This thread follows a 74-residue minibinder against a DUF4326 domain-containing protein from Cyanophyceae; the sequence used may be only one domain of it.

Target: MMKVLNGYVSGFGQEVGIYIGRAGKGKAGSVLANPFHIGKDGNRSEVIAKYRVWLWKKMQEKDPQVLTELRRIHAEQANVICFCSPQPCHGDVVLKAAKWLAEQ

Starting binder: SNNEELSEEYAEVIATIVKALKKFVRANKKKSPATLRREGKRLARRMLRELGVATPALVAYMAGLADQIVEMLS

Here is the predicted structure of the unmutated complex.
């Protein structure tokens, strides 16, 4: 129901949600993966702010893979899966963006 | 994020503890969510200590997972 779930908790599966993390653990990376790292790119709040700007830019550029994934998340009312949750993370930004895009 | 690094480094430990947490919550559904969260966090911390990897970062990560498991299963 459009929540951010940790991949260990969900157990992974398409019926559970859509993966939005980086490549690893036998998973291909998502086009929605956060390219910014806590420490290198700032603290948690700063990294999330950078991701928000980055994602908005992708949407303005009409990046076809990004738009397709955001629309799929909303159309399926999918949860999104990462390994940073439940701490605040890019997944919160993804869900807001998916909802916003659907209202356009 | 730092959680993604923890999740990669301690994958087997995390998976083992998650399995134990799910079993615990399923066996104790009559307990309140607050009790399940408190006891689940205690179980996770004890297992991390027994494995010699109970750093503050990993304890916090597992505590968050325990909370999600309770929310999902109770």

Two binder helices and the N-terminal loop do the work. On helix 1, E4 forms a salt bridge with target R22, S7 packs on F83 and bonds through its backbone to Y8, and I14, A15 and V18 pack on Y8. K22 hydrogen-bonds to the backbone of V9. On helix 3, Y61 and Q68 hydrogen-bond around N6, L65 and its neighbors cover V9, and E71 pairs with K3. In the loop, S1 packs on I38 while N3 reaches C84 and Q87.

Structures and outcomes here are all computed: the direction of each binding change is a prediction that no measurement has confirmed.

Each round modifies the best design so far, and its substitutions are kept only if the result is predicted to be better.

### Round 1: N3→Y / L65→Y

N3, in the binder's loop, hydrogen-bonds to the backbone of C84 and to Q87. L65, on helix 3, packs on N6 and V9. Both become tyrosine.

If the binder is given N3→Y / L65→Y, it will likely bind the target much worse. The model finds no reliable placement for either tyrosine, so the start remains the reference. Bulk at two contact points may be the problem, but the pair can't be separated.

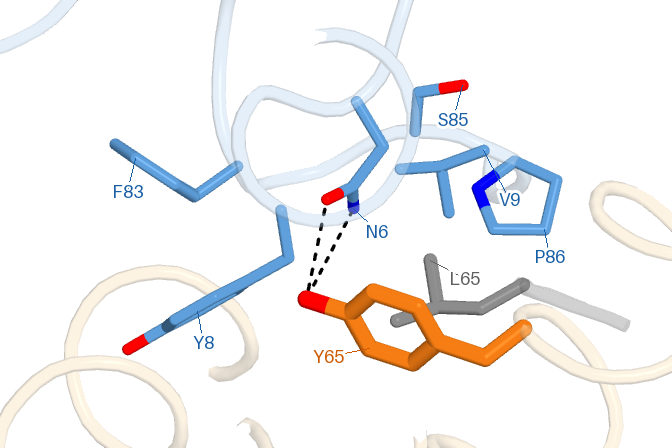
Close-up of L65→Y near target N6, Y8 and V9, with the old side chain in gray, the new one in orange and the target's residues in blue. Here and below, any dashes link polar atoms that lie close in one sampled model; a bond that most other predictions lack is treated as absent in the text.

### Round 2: I69→T / M72→L

Both residues sit on helix 3 and pack on target V9. One becomes smaller and more polar; the other swaps one nonpolar side chain for another.

With I69→T / M72→L, this binder is predicted to grip the target better. T69 makes only slight contact with V9, while L72 packs on V9 and S10, and the unchanged Q68 now packs on L5. The gain may come from L72's broader nonpolar contact, though the two changes arrive together. Both carry forward.

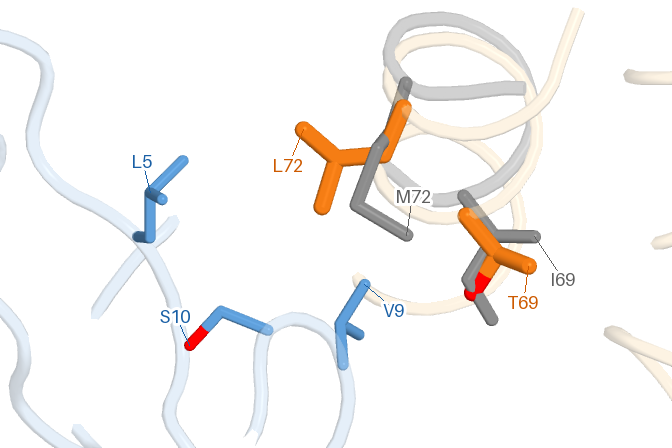
Close-up of M72→L and I69→T with target L5, V9 and S10.

### Round 3: A15→G / L65→R

A15, on helix 1, packs on Y8. L65 now touches Y8 as well as N6 and V9. The substitutions remove a small side chain and put a positive charge in place of a nonpolar one.

A15→G / L65→R in the binder is expected to lower affinity for the target sharply. No dependable bound arrangement emerges, and neither change is kept. Arginine's charge is probably a poor match for the nonpolar contacts L65 makes, but the glycine may contribute.

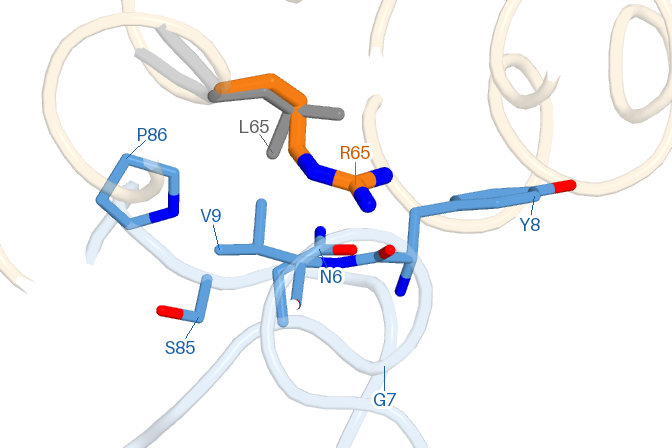
Close-up of L65→R, laid onto the earlier design's pose, with target N6, Y8 and V9.

### Round 4: A15→R / Q68→F

A15 again packs on Y8. Q68, on helix 3, packs on L5 and hydrogen-bonds to the backbone of N6 and to S85. Here they become arginine and phenylalanine.

Flag on A15→R / Q68→F: possible affinity loss, and a large one. The predicted complex loses its definition, so the best design so far stands. Phenylalanine's side chain can't replace glutamine's hydrogen bonds, a likely part of the cost, with arginine's share unknown.

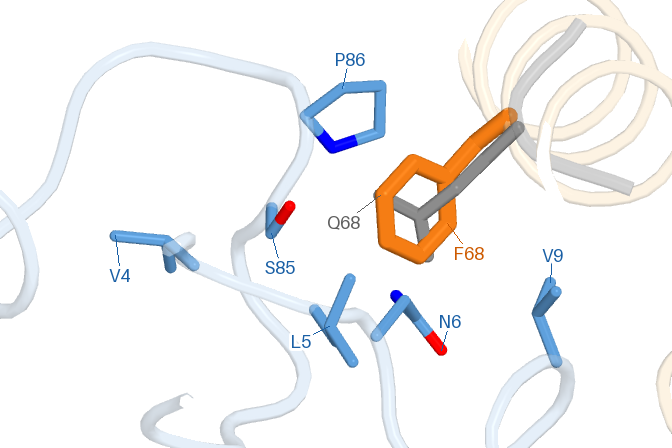
Close-up of Q68→F, laid onto the earlier design's pose, with target L5, N6 and S85.

### Round 5: L65→D

This time L65 changes alone. Its leucine packs on N6, Y8 and V9, and aspartate is shorter and negatively charged.

If the binder undergoes L65→D, its complex with the target will likely form far less readily. The model can't place the new residue with confidence, and leucine stays. With nothing else altered, the loss belongs to this position: a charge here probably forfeits the nonpolar packing.

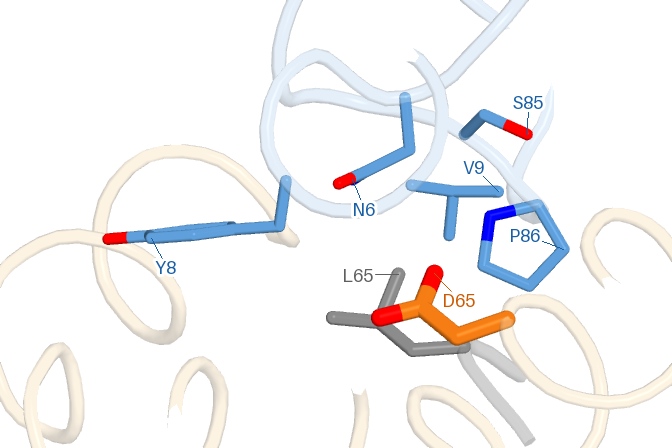
Close-up of L65→D with target N6, Y8 and V9.

### Round 6: K30→G

K30 lies in a binder loop and has no steady contact with the target. Glycine removes its whole side chain, charge included.

If the binder is given K30→G, it will likely bind the target better. G30 has no steady contact either, so the interface doesn't explain the gain. The substitution carries forward.

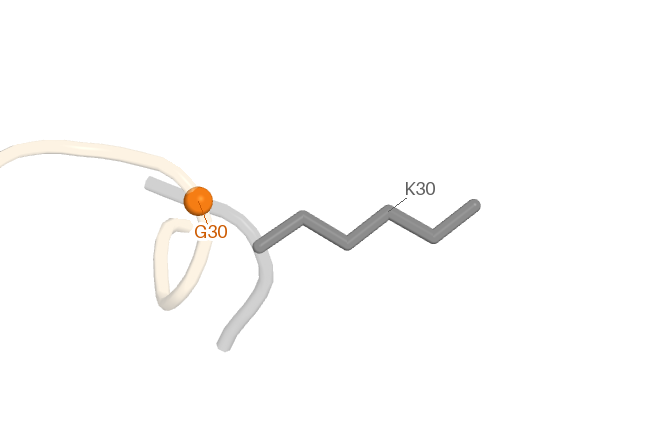
Close-up of K30→G, with no target residue close enough to be drawn.

### Round 7: S7→V

S7, on helix 1, hydrogen-bonds through its backbone to Y8 and K25, and packs on Y8 and F83. Valine is larger and nonpolar.

With S7→V, this binder is predicted to grip the target worse. V7 keeps the backbone bonds and the packing, and even adds contact with K25. Elsewhere, though, N3 loses its hydrogen bond to the backbone of C84, which may account for some of the loss. Serine stays.

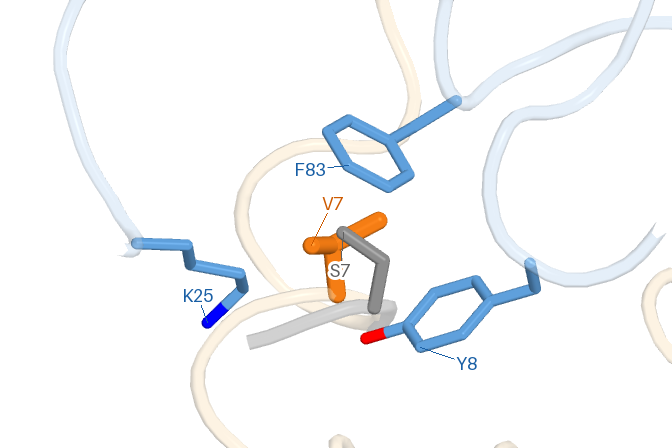
Close-up of S7→V with target Y8, K25 and F83.

### Round 8: A60→E / Q68→Y

A60, on helix 3, only grazes Q87. Q68 packs on L5 and hydrogen-bonds to S85 and to the backbones of V4 and N6. The replacements are a charged residue and a bulky aromatic.

A60→E / Q68→Y in the binder is expected to lower affinity for the target by a wide margin. No trustworthy pose comes out, and both changes are dropped. Tyrosine's larger ring may not fit where glutamine does, but A60→E leaves that unproven.

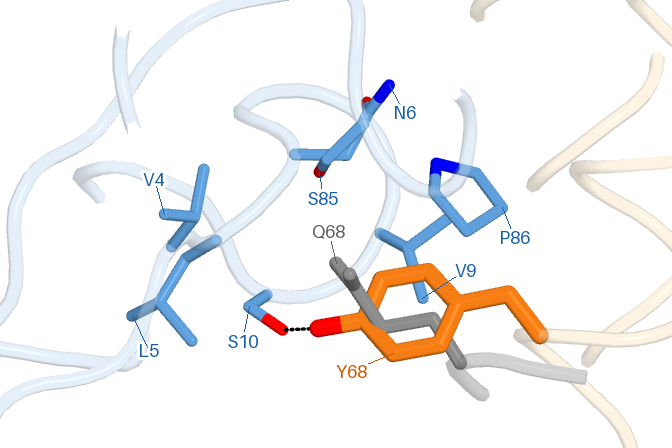
Close-up of Q68→Y, laid onto the earlier design's pose, with target V4, L5, N6 and S85.

### Round 9: Q68→E

The same glutamine changes by itself, to a residue of similar size that carries a negative charge.

Flag on Q68→E: possible affinity loss, again large. E68 keeps its hydrogen bonds to S85 and the backbone of N6, but loses the one to V4's backbone and trades packing on L5 for N6 and V9. Since size barely changes, the added charge is the likelier culprit. Q68 remains in the best design so far.

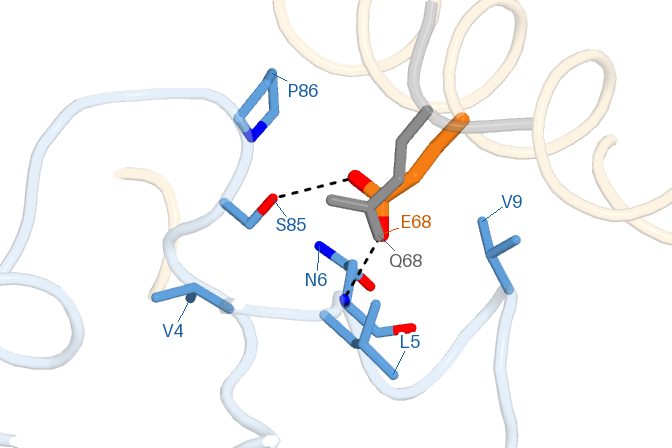
Close-up of Q68→E with target V4, L5, N6 and S85.

### Round 10: A15→G / L72→Q

A15 packs on Y8, and L72, near the end of helix 3, packs on L5. One loses its side chain; the other becomes polar.

If the binder undergoes A15→G / L72→Q, its complex with the target will likely form much less readily. G15 scarcely meets Y8, and Q72 gains a hydrogen bond to S10 but no longer packs on L5. Lost nonpolar contact is a plausible reason, shared between the two in unknown proportion. Neither carries forward.

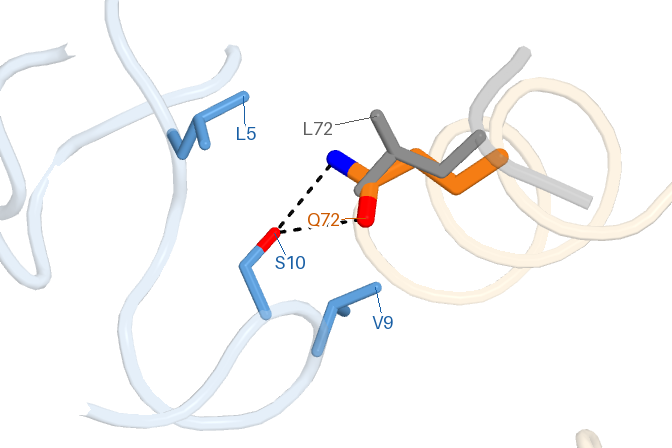
Close-up of L72→Q with target L5, V9 and S10.

### Round 11: L72→M

L72 is tested alone, leaving its packing on L5 for a longer, more flexible nonpolar side chain.

If the binder is given L72→M, it will likely bind the target worse. M72 packs on V9 and S10 instead of L5, while A15 loses its packing on Y8 and Q68 its bond to V4's backbone. Methionine is still nonpolar, so its different shape may be what matters. Leucine stays.

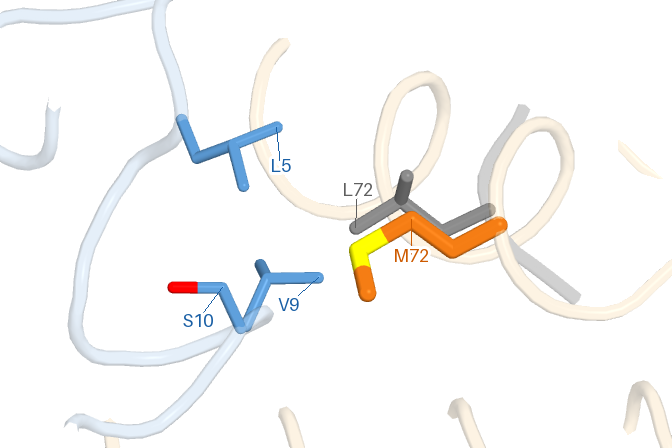
Close-up of L72→M with target L5, V9 and S10.

### Round 12: E4→D / A11→D

E4 forms a salt bridge with R22 and packs on R22 and C84. A11, farther along helix 1, hardly meets Y8 and K25. Both become aspartate.

With E4→D / A11→D, this binder is predicted to grip the target better. D4 keeps the salt bridge but not the C84 contact. D11 packs on Y8, hydrogen-bonds to it and forms a salt bridge with K25. That new charge pairing probably helps, though neither change is tested alone. Both carry forward.

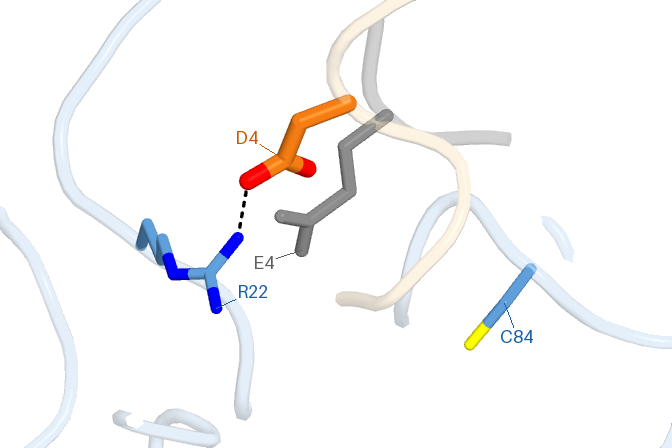
Close-up of E4→D with target R22 and C84.

### Round 13: L65→F / T69→S

L65 packs on N6, Y8 and V9, while T69 just brushes V9. The swaps bring in an aromatic ring and a slightly smaller polar residue.

L65→F / T69→S in the binder is expected to lower affinity for the target substantially. The pose becomes unreliable, and the best design so far is unchanged. Phenylalanine is nonpolar like leucine, so its larger ring is the suspect, with serine's effect unresolved.

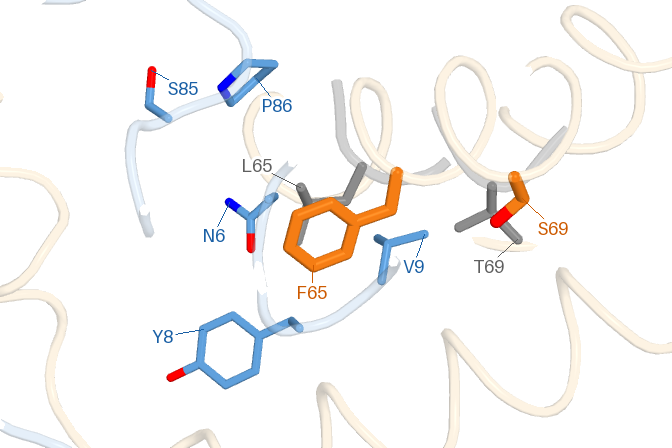
Close-up of L65→F and T69→S with target N6, Y8 and V9.

### Round 14: S1→N

S1, the first loop residue, has only light contact with N34, C84 and H90. Asparagine is larger and also polar.

Flag on S1→N: possible no-op for affinity. N1 shifts to equally light contact with R22, F36, H37 and I38. One set of weak contacts replacing another probably changes little. Serine is retained.

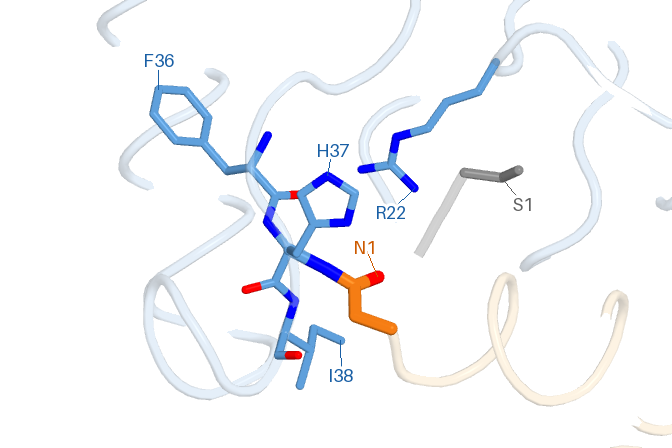
Close-up of S1→N, with the old binder laid onto the new pose, and target R22, F36, H37 and I38.

### Round 15: D4→E / T69→I

D4 packs on R22 and forms a salt bridge with it; T69 lightly touches V9. Both return to the residues of the starting design.

If the binder undergoes D4→E / T69→I, its complex with the target will likely form far less readily. E4 has no steady contact, while I69 packs on V9. V18 loses its packing on V9, and L72 on S10. The missing R22 salt bridge may weigh most, but the changes aren't separated. D4 and T69 stay.

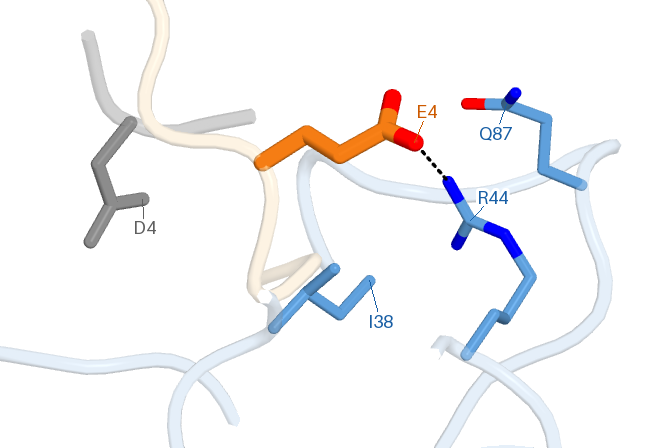
Close-up of D4→E, with the old binder laid onto the new pose, and target I38, R44 and Q87.

### Round 16: G64→Y / L65→E

G64, on helix 3, sits lightly against P86, beside L65 with its packing on N6, Y8 and V9. The new pair is a large aromatic and a negative charge.

If the binder is given G64→Y / L65→E, it will likely bind the target much worse. No convincing pose survives, and both are rejected. Glutamate's charge is a poor substitute for nonpolar packing, while tyrosine's bulk may add to the trouble.

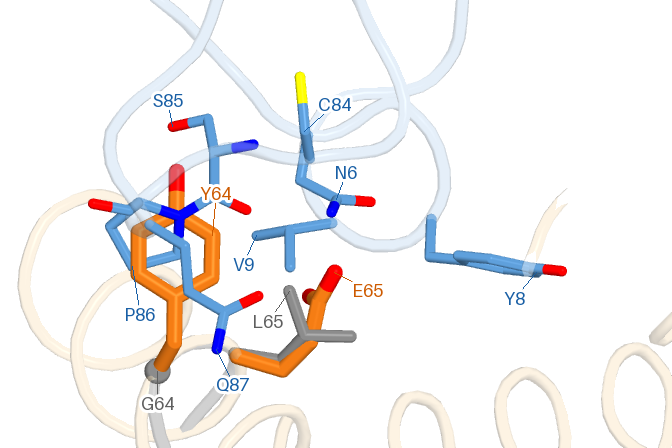
Close-up of L65→E and G64→Y, laid onto the earlier design's pose, with target N6, Y8, V9 and P86.

### Round 17: E71→Q

E71, on helix 3, forms a salt bridge with K3. Glutamine is close in size but neutral.

With E71→Q, this binder is predicted to grip the target worse. Q71 makes only faint contact with K3, and D11's salt bridge with K25 also disappears. Losing the charge that pairs with K3 is the likely reason. Glutamate stays.

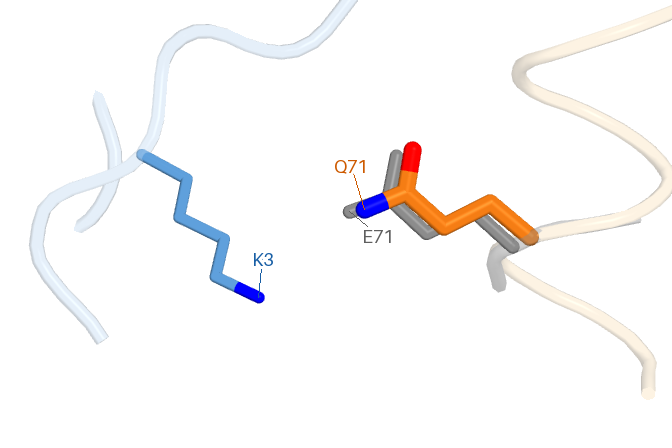
Close-up of E71→Q with target K3.

### Round 18: Y61→K / E71→Y

Y61, on helix 3, hydrogen-bonds to N6 and to the backbone of F83. E71 holds its salt bridge with K3. They become lysine and tyrosine.

Y61→K / E71→Y in the binder is expected to lower affinity for the target drastically. The bound arrangement can't be pinned down, and neither substitution is kept. Tyrosine lacks the negative charge that pairs with K3, a probable share of the loss; the lysine's share is unclear.

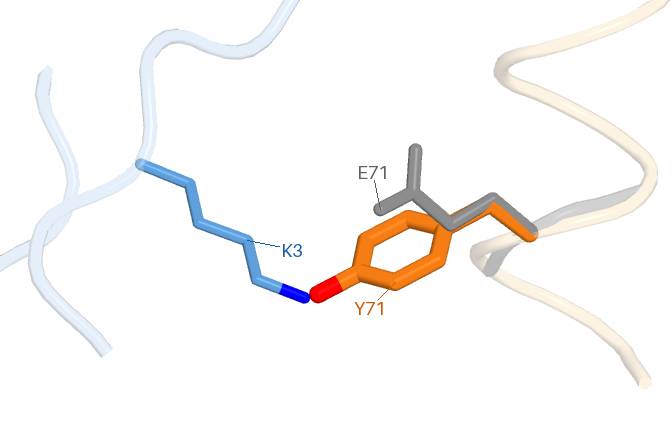
Close-up of E71→Y, laid onto the earlier design's pose, with target K3.

### Round 19: S1→G / Q68→M

S1 makes its usual light contacts. Q68 packs on L5 and hydrogen-bonds to S85 and the backbone of N6. Glycine and methionine take their places.

Flag on S1→G / Q68→M: possible affinity loss, and a severe one. The model gives no dependable pose, so both are discarded. Methionine is nonpolar and probably can't replace glutamine's hydrogen bonds, although S1→G isn't ruled out as a contributor.

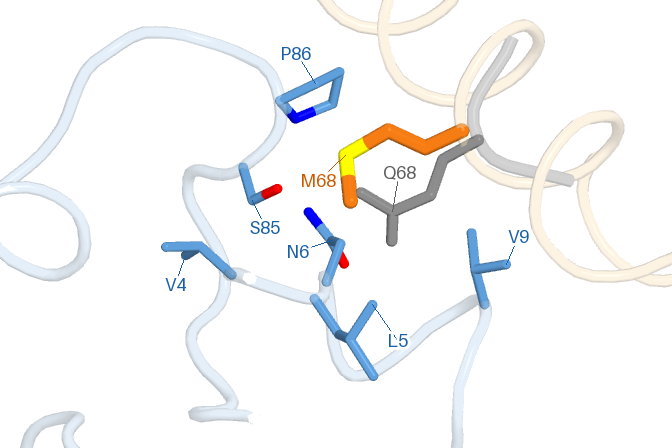
Close-up of Q68→M, laid onto the earlier design's pose, with target L5, N6 and S85.

### Where it ends up

The overall best is the design from Round 12, carrying E4→D, A11→D, K30→G, I69→T and M72→L. It is predicted to bind far better than the start.

Final binder: SNNDELSEEYDEVIATIVKALKKFVRANKGKSPATLRREGKRLARRMLRELGVATPALVAYMAGLADQTVELLS

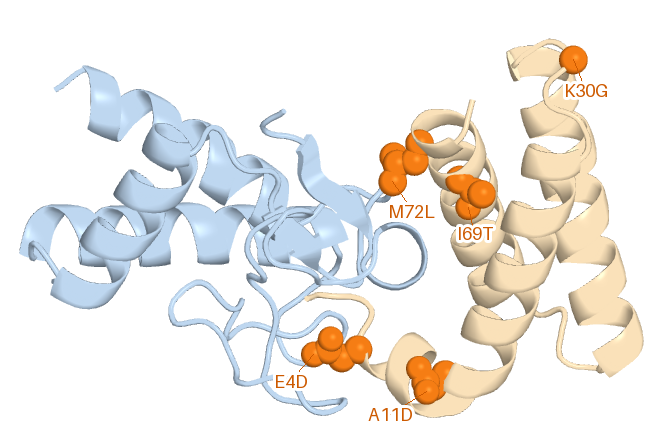
The whole final complex, with the target in pale blue, the binder in pale orange and the side chains that differ from the start as orange spheres.

### What this target wants from a binder

The predictions favor a nonpolar center with polar and charged contacts around it. Position 65 wants leucine: aspartate alone is costly, and every round with arginine, glutamate, tyrosine or phenylalanine there also fails, though those have partners. Position 72 also favors leucine, since methionine alone is worse. Along helix 1, I14, A15 and V18 cover Y8; changes at A15 appear only in losing pairs, so its own importance is unsettled.

Position 68 favors a neutral side chain that can hydrogen-bond near N6 and S85. Glutamate alone is costly there, and the rounds with phenylalanine, tyrosine or methionine point the same way with less certainty. Y61 makes similar polar contacts, but is tested only in a pair.

Negative charges suit the target's basic residues: E71 facing K3 has the clearest support, while D4 with R22 and D11 with K25 come from a winning pair. S7 is best left as serine, and S1 tolerates asparagine. Avoid charge or aromatic bulk at 65, and charge at 68. The gain from K30→G is a reminder that contacts don't explain everything.